# Changing a minibinder against a putative Rhodobacterales protease

The target is a putative ATP-dependent zinc protease domain-containing protein from Rhodobacterales.

Target sequence: MKNNPQPLSQSLCVIGWHECISLPELGLNEFAVKVDTGAKTTALHADDITVFHKDDVKWVRFRSPDVPGSSQRMCEFPVFTKRDITNTSGQPETRIVIRTPMVLAGRKWKIDISLTDRGTMRFPLILGRRALRNRNIVVHPGQSYLVSAKPSFEGSKP

Starting minibinder: QNPLFSKSEELKKDDDGDIYIYAALYVNGELVYDFDFDPEDENINPITLSDEDIKGLSKKDRKELKKLFKKLLKTIKKIIKKLKKLLQ

The two are predicted to dock like this:
Amino acid sequence: MKNNPQPLSQSLCVIGWHECISLPELGLNEFAVKVDTGAKTTALHADDITVFHKDDVKWVRFRSPDVPGSSQRMCEFPVFTKRDITNTSGQPETRIVIRTPMVLAGRKWKIDISLTDRGTMRFPLILGRRALRNRNIVVHPGQSYLVSAKPSFEGSKP
Amino acid sequence: QNPLFSKSEELKKDDDGDIYIYAALYVNGELVYDFDFDPEDENINPITLSDEDIKGLSKKDRKELKKLFKKLLKTIKKIIKKLKKLLQ
Repeated sequence: MKNNPQPLSQSLCVIGWHECISLPELGLNEFAVKVDTGAKTTALHADDITVFHKDDVKWVRFRSPDVPGSSQRMCEFPVFTKRDITNTSGQPETRIVIRTPMVLAGRKWKIDISLTDRGTMRFPLILGRRALRNRNIVVHPGQSYLVSAKPSFEGSKP
Repeated sequence: QNPLFSKSEELKKDDDGDIYIYAALYVNGELVYDFDFDPEDENINPITLSDEDIKGLSKKDRKELKKLFKKLLKTIKKIIKKLKKLLQ
């Protein structure tokens, strides 16, 4: 049966499997991320993850990842939820989730981000499918930076 | 004239079978804010709609929309509770 009182709210937008996004509340501006529709929840590398209470509200404190063009900072957010996530070894891992605005392709909306220590890695954030749903976004598996400027790392060595 | 405020919620299922709730707020029929809730999420803290989330509305309209948002959250929590029972 038809399910349609709500049309899609935005025009169709094709993004690359790599893009730059901003997370303004974390001080992260136009940094490269991997778009991974195989992941449900967006994951962000964070150091020194500590939970604390402020006026009977659970909060998380963490250090933002070191990305080109943005300074690391200590961030504090209310905990949105805790989520059990099966890690690569098949074991459940409880992660703290925050909800914060993301800027992608000139559009801004809140996404859920799980905090984890990803170690030294190429992409400090893996953008999961839940962050993209209901936004009329499709991911091109063979193209990068379709809706963001390619990072200026090319000023580097051959 | 006073604007018409409305809300909606819709139970959705993606192609992987994940069930979630899509919720939205409207002013005069125009979408001003939307978000997702998943049955597995815990609402550990009070959730509020900030002024930044609905920037561009008058102070009066933002106050009314925040009241509607609280009602929407109550409806969503009832739906999630029902879904958790059905998924057991």

All structures and binding outcomes described here come from prediction, and none has been measured.

## E42D

The first change shortens binder loop residue E42, which only grazes target T81. For this mutant, predicted affinity is essentially flat. D42 makes a backbone hydrogen bond to T81, and binder D14 and D18 gain salt bridges to target R133 and R130, respectively. The added contacts bring no evident benefit, and the starting design is kept.

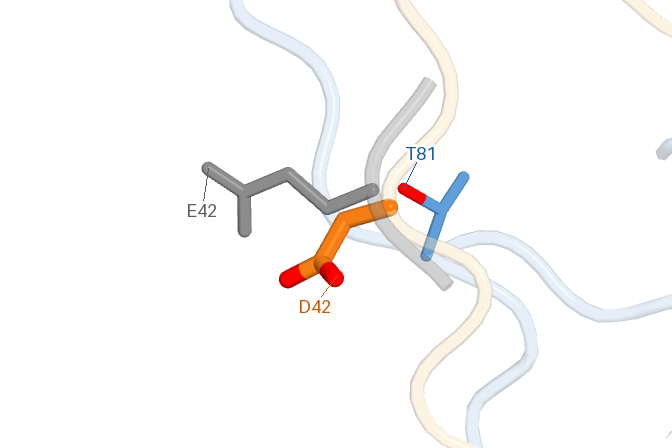
E42D beside target T81, with the old side chain in gray, the new one in orange and the target in blue. Here and below, any dashes link polar atoms that lie close in one sampled model; the description keeps to bonds found in a majority of the models.

## E10Y/Y26N/D53Q

Here three binder changes are examined. E10, in the first strand, has no stable target contact; Y26, in the second, brushes target Q6; and loop residue D53 forms a salt bridge with target K110. Predicted binding is greatly diminished.

The mutant cannot be placed reliably on the target and is set aside. Losing either the aromatic ring or the salt bridge could matter, but this combination cannot separate the changes.

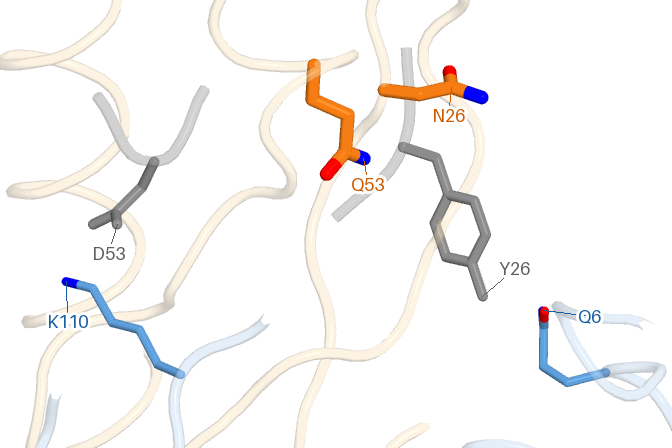
Y26N and D53Q overlaid on the earlier design's pose, with target Q6 and K110.

## Y26N

This mutant changes only binder Y26, the strand residue that lightly touches target Q6. The substitution is predicted to reduce affinity sharply.

Again no dependable binding pose emerges, so Y26N alone could account for the previous result. So slight a contact hardly explains the loss. Tyrosine may instead support the binder's own sheet, a role for which the small, polar asparagine is poorly suited. Y26 stays.

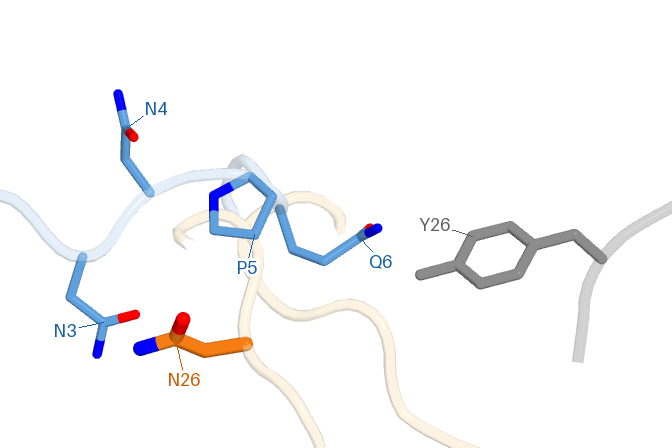
Y26N overlaid on the earlier design's pose, near target N3, N4, P5 and Q6.

## E9Y/L31M/Y33E

Binder E9, in the first strand, and L31, in the third, make no lasting target contact, while Y33, also in the third, grazes target K110. For this mutant, computed affinity is about level.

E33 lies against K110 and forms a salt bridge with it, M31 brushes target Q10, and Y9 finds no steady partner. An acid suits the lysine, but exposed charge pairs often gain little over their interactions with water, which may apply here. The changes are not kept.

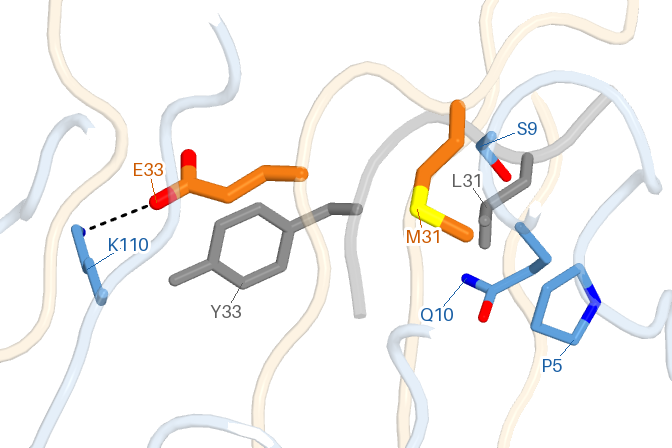
L31M and Y33E with target P5, S9, Q10 and K110.

## D41Y/N43M/I44M

Here the changes fall in one binder loop. D41 rests against target T81 and pairs with target R83, while N43 and I44 skim target F80, with I44 also just reaching T81. Predicted binding is largely unaffected.

Y41 packs against T81 and R83 and hydrogen-bonds to target R83 and R130. M44 contacts target K58, V79, T81 and K82 and makes a main-chain hydrogen bond with F80, while M43 remains peripheral. The broader packing may merely offset the lost salt bridge. The starting design remains the best design so far.

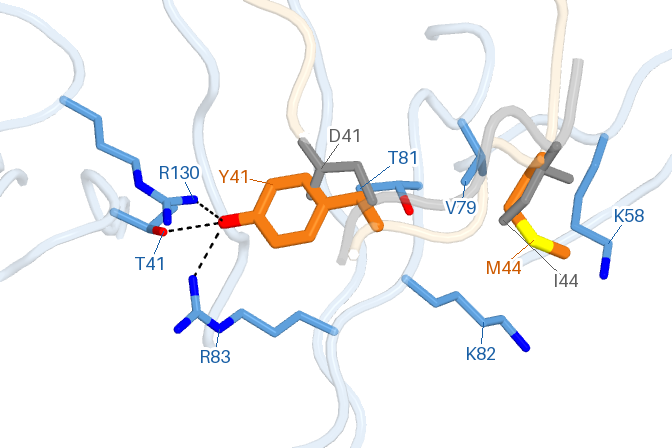
D41Y and I44M among target residues including K58, V79, T81, K82, R83 and R130.

## Y22R

Binder Y22, in the second strand, lies against target N134. The arginine substitution is predicted to reduce affinity.

The mutant's position on the target is uncertain, and the change is dropped. Because N134 is flanked by target R133 and R135, a plausible reading is that arginine both removes a flat packing surface and brings positive charge to an already positive patch.

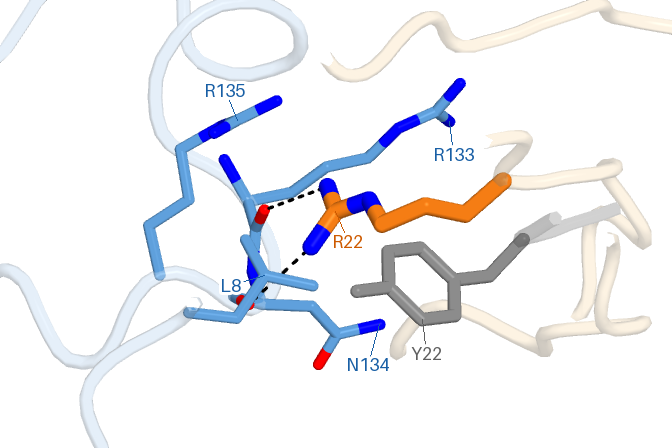
Y22R with target L8, R133, N134 and R135.

## Y26F/D34W/N45I

Binder Y26 grazes target Q6, and D34, in the third strand, forms a salt bridge with target R135. Binder loop residue N45 touches target V79 and hydrogen-bonds to the target backbone at K58 and V79. For this mutant, predicted affinity is far down.

No reliable complex is obtained. Tryptophan cannot keep the salt bridge, isoleucine cannot make side-chain hydrogen bonds, and phenylalanine lacks the tyrosine hydroxyl. Any of these losses may contribute, and none of the changes is retained.

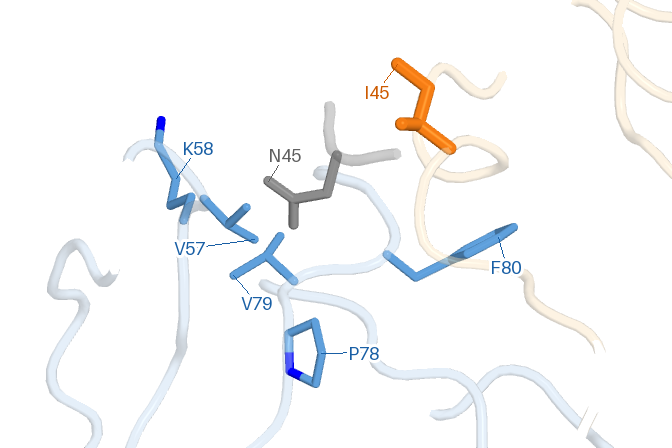
N45I overlaid on the earlier design's pose, with target V57, K58, P78, V79 and F80.

## E40G

Here glycine replaces binder E40, a loop residue with no consistent target contact. Predicted binding is enhanced, and this mutant becomes the best design so far.

G40 has no steady partner either. Elsewhere, binder D14 and D18 gain salt bridges to target R133 and R130, binder D16 settles against target K40, and binder D38 loses its packing against R130. The same shifts occur in the neutral D41Y/N43M/I44M mutant, so they do not explain the gain by themselves. Glycine may let the loop adopt a more favorable backbone shape. E40G is carried forward.

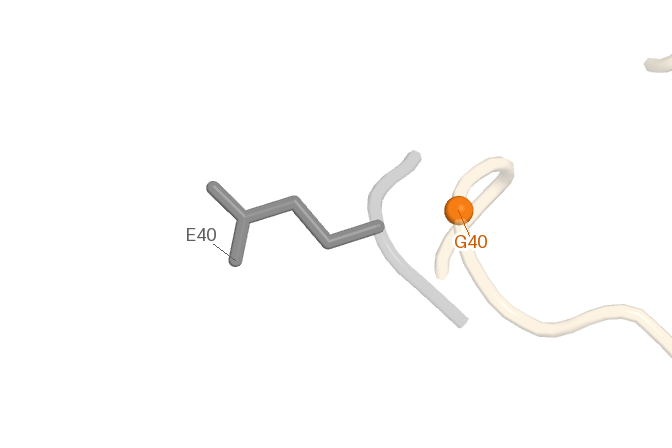
E40G, with no target residue near enough to be drawn.

## Y33W/P46L/D53E

In the E40G design, binder strand residue Y33 skims target K110, loop residue P46 packs against target F80, and D53 pairs with K110. The triple substitution is predicted to lower affinity.

The binder shifts on the target. E53 keeps the salt bridge, W33 has no stable contact, and L46 meets target V57 and P78 instead of F80. Binder F35 and D41 now reach F80, while D41 loses its packing against target T81. The larger side chains may disturb the fit, though no single one can be blamed. The changes are discarded.

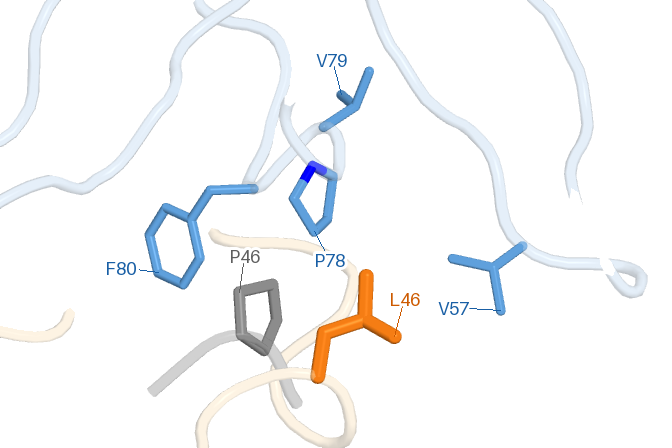
P46L with target V57, P78, V79 and F80.

## Y22T

Threonine replaces binder Y22, the strand residue resting on target N134. For this mutant, modelled affinity is down.

T22 scarcely reaches N134, and the pose moves. Binder D16 loses its packing against target K40, and binder E52 loses a salt bridge to target K108. Since both threonine and arginine fare worse than tyrosine, the missing ring is a likelier common cause than charge. Y22 is retained.

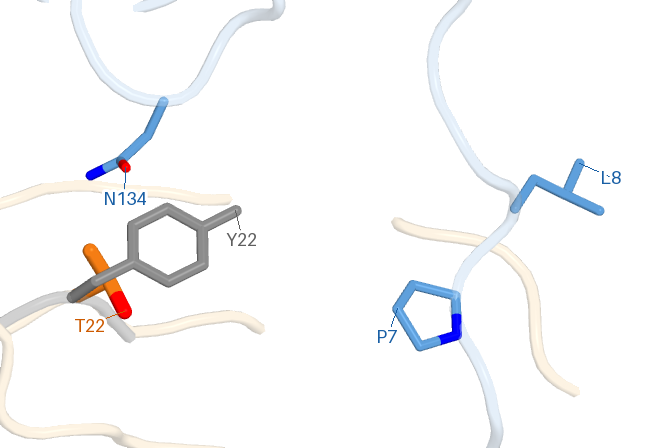
Y22T with target P7, L8 and N134.

## Y22F/D38Y/D41L

Here binder Y22, beside target N134, changes along with two loop acids. Binder D38 forms salt bridges with target R83, R130 and R133. Binder D41 touches and hydrogen-bonds to target T81 and pairs with R83, although it sits near the like-charged target D112. Predicted binding is diminished.

In a shifted pose, F22 still packs against N134 and L41 against T81, while Y38 lies along R130 and R133 and hydrogen-bonds to the latter. Packing probably fails to make up for two lost negative charges among these arginines, though Y22F may also contribute. The E40G design stands.

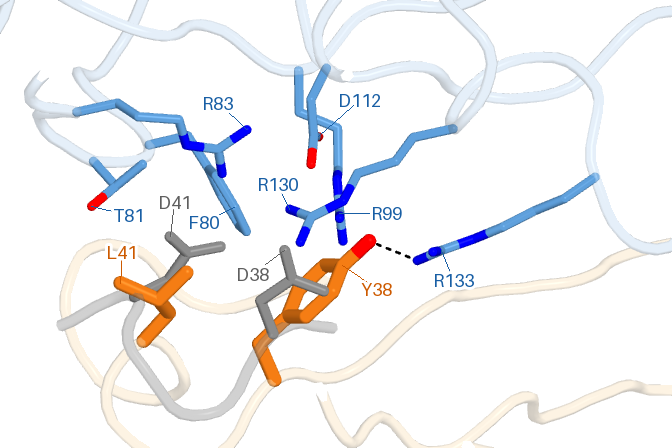
D38Y and D41L among target residues including T81, R83, D112, R130 and R133.

## D36T/P46A/I47V

Binder D36, in the third strand, makes a backbone hydrogen bond to target R99 and a salt bridge with target R133. Binder loop residues P46 and I47 both lean on target F80. The triple substitution is predicted to enhance affinity greatly, and these changes join E40G in the best design so far.

T36 keeps the backbone bond but gives up the salt bridge. V47 still packs against F80, while A46 only brushes target P78 and F80. Nearby, binder D41 and E42 gain packing against target F80 and T81, respectively, and binder N43 hydrogen-bonds to the backbone of target V79.

Smaller residues at 46 and 47 may let the loop sit closer to this target strand, and threonine, which favors strands, may steady the binder's sheet. The credit belongs to the set, since no change is tested alone.

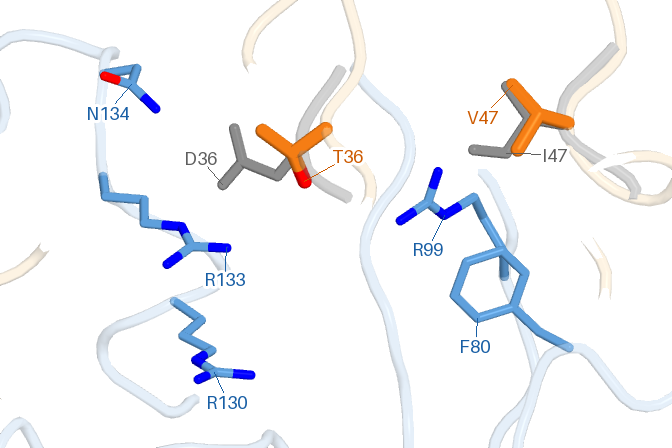
D36T and I47V with target F80, R99, R130, R133 and N134.

## Y26I/T48Q/D53Y

Binder Y26 lightly touches target Q6. Two binder loop residues hold target K110: T48 through backbone and side-chain hydrogen bonds, and D53 through a salt bridge. For this mutant, predicted affinity is steeply down.

No trustworthy pose is found, and the mutant is not kept. Disrupting the partners of K110 may be costly, but every mutant that replaces Y26 has lost a reliable pose, so that change is also suspect.

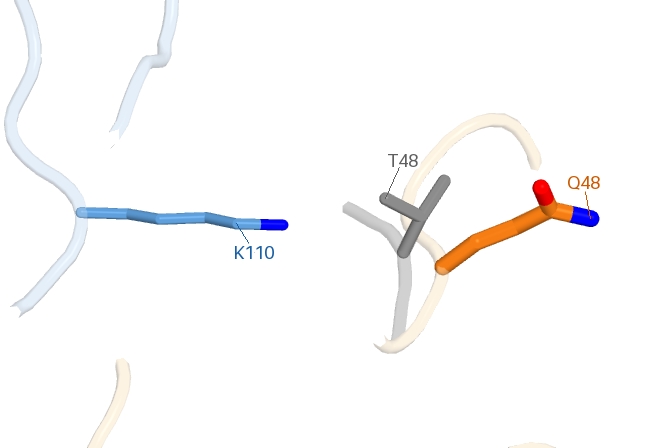
T48Q overlaid on the earlier design's pose, beside target K110.

## S6V/E10D/D18E

Here the changes lie in the binder's first two strands. S6 and E10 have no steady target partners, whereas D18 forms salt bridges with target K40 and R130. Predicted binding is strongly diminished.

E18 keeps both bridges, D10 grazes target K2, and V6 makes no lasting contact. Binder T36 gains a hydrogen bond to target R133, but binder K12 loses its hydrogen bond to target N134, D14 its bridge to R133, and E42 its packing against target T81. The longer acid or the altered first strand may displace neighboring residues, although the cause is unresolved. The changes are dropped.

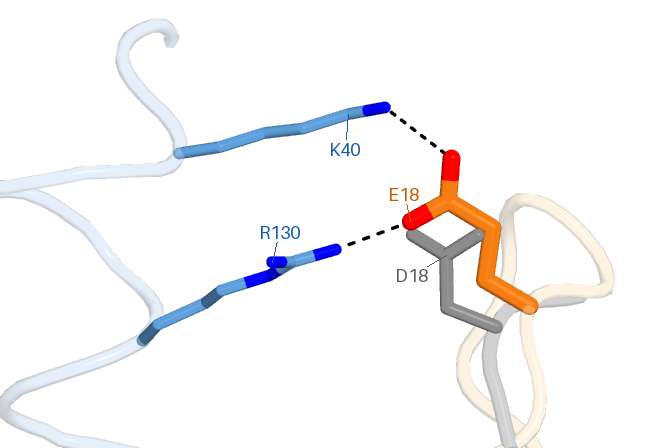
D18E with target K40 and R130.

## D16W/D18Q/Y20W

Binder loop residue D16 pairs with target K40 and R129. In the binder's second strand, D18 pairs with target K40 and R130, and Y20 lies against target R133 and hydrogen-bonds to target N134. The triple substitution is predicted to reduce affinity severely.

The binder has no well-defined placement, and the mutant is set aside. Removing two acids from a positive cluster is a likely cause, although the bulky tryptophans and the lost tyrosine hydroxyl may matter too.

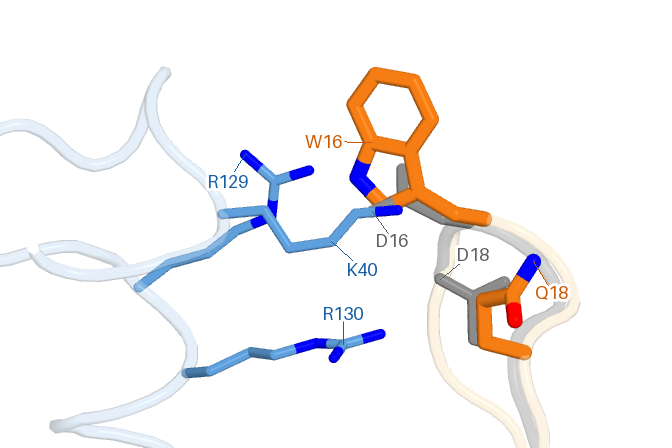
D16W and D18Q overlaid on the earlier design's pose, with target K40, R129 and R130.

## D36T/E40G/P46A/I47V

The best design overall carries D36T/E40G/P46A/I47V. It is predicted to bind far better than the starting design, and its interface is modelled with confidence.

Final sequence: QNPLFSKSEELKKDDDGDIYIYAALYVNGELVYDFTFDPGDENINAVTLSDEDIKGLSKKDRKELKKLFKKLLKTIKKIIKKLKKLLQ

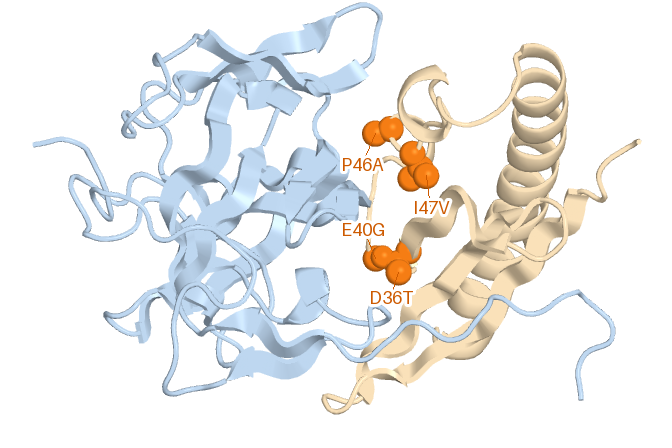
The final complex, with the target in pale blue, the binder in pale orange and the side chains that differ from the start as orange spheres.

The predictions favor a binder that meets this target's positive surface with well-placed acids. Binder D14, D16, D18 and D38 serve the cluster of target K40, R129, R130 and R133. Binder D34, D41, E52 and D53 pair with target R135, R83, K108 and K110, respectively, and binder T48 adds hydrogen bonds to K110. More charge is not automatically better: a mutant adding a bridge at binder position 33 is neutral, and the best design gives one up at 36.

They also favor tyrosine at binder positions 20 and 22, against target R133 and N134, and at 26, perhaps for the fold. For the approach to target V79, F80 and T81, the preferred binder combines G40, small A46 and V47, and T36 in the adjoining strand. Its F37 and V47 pack against F80, while E42 and N43 hydrogen-bond along the target strand.

The predictions argue against removing the rings of binder Y22 or Y26. Less certainly, because the evidence comes from combined changes, they disfavor extra bulk at binder position 46, neutral replacements for the acids facing the arginine cluster, and even modest changes to D18 and the first strand.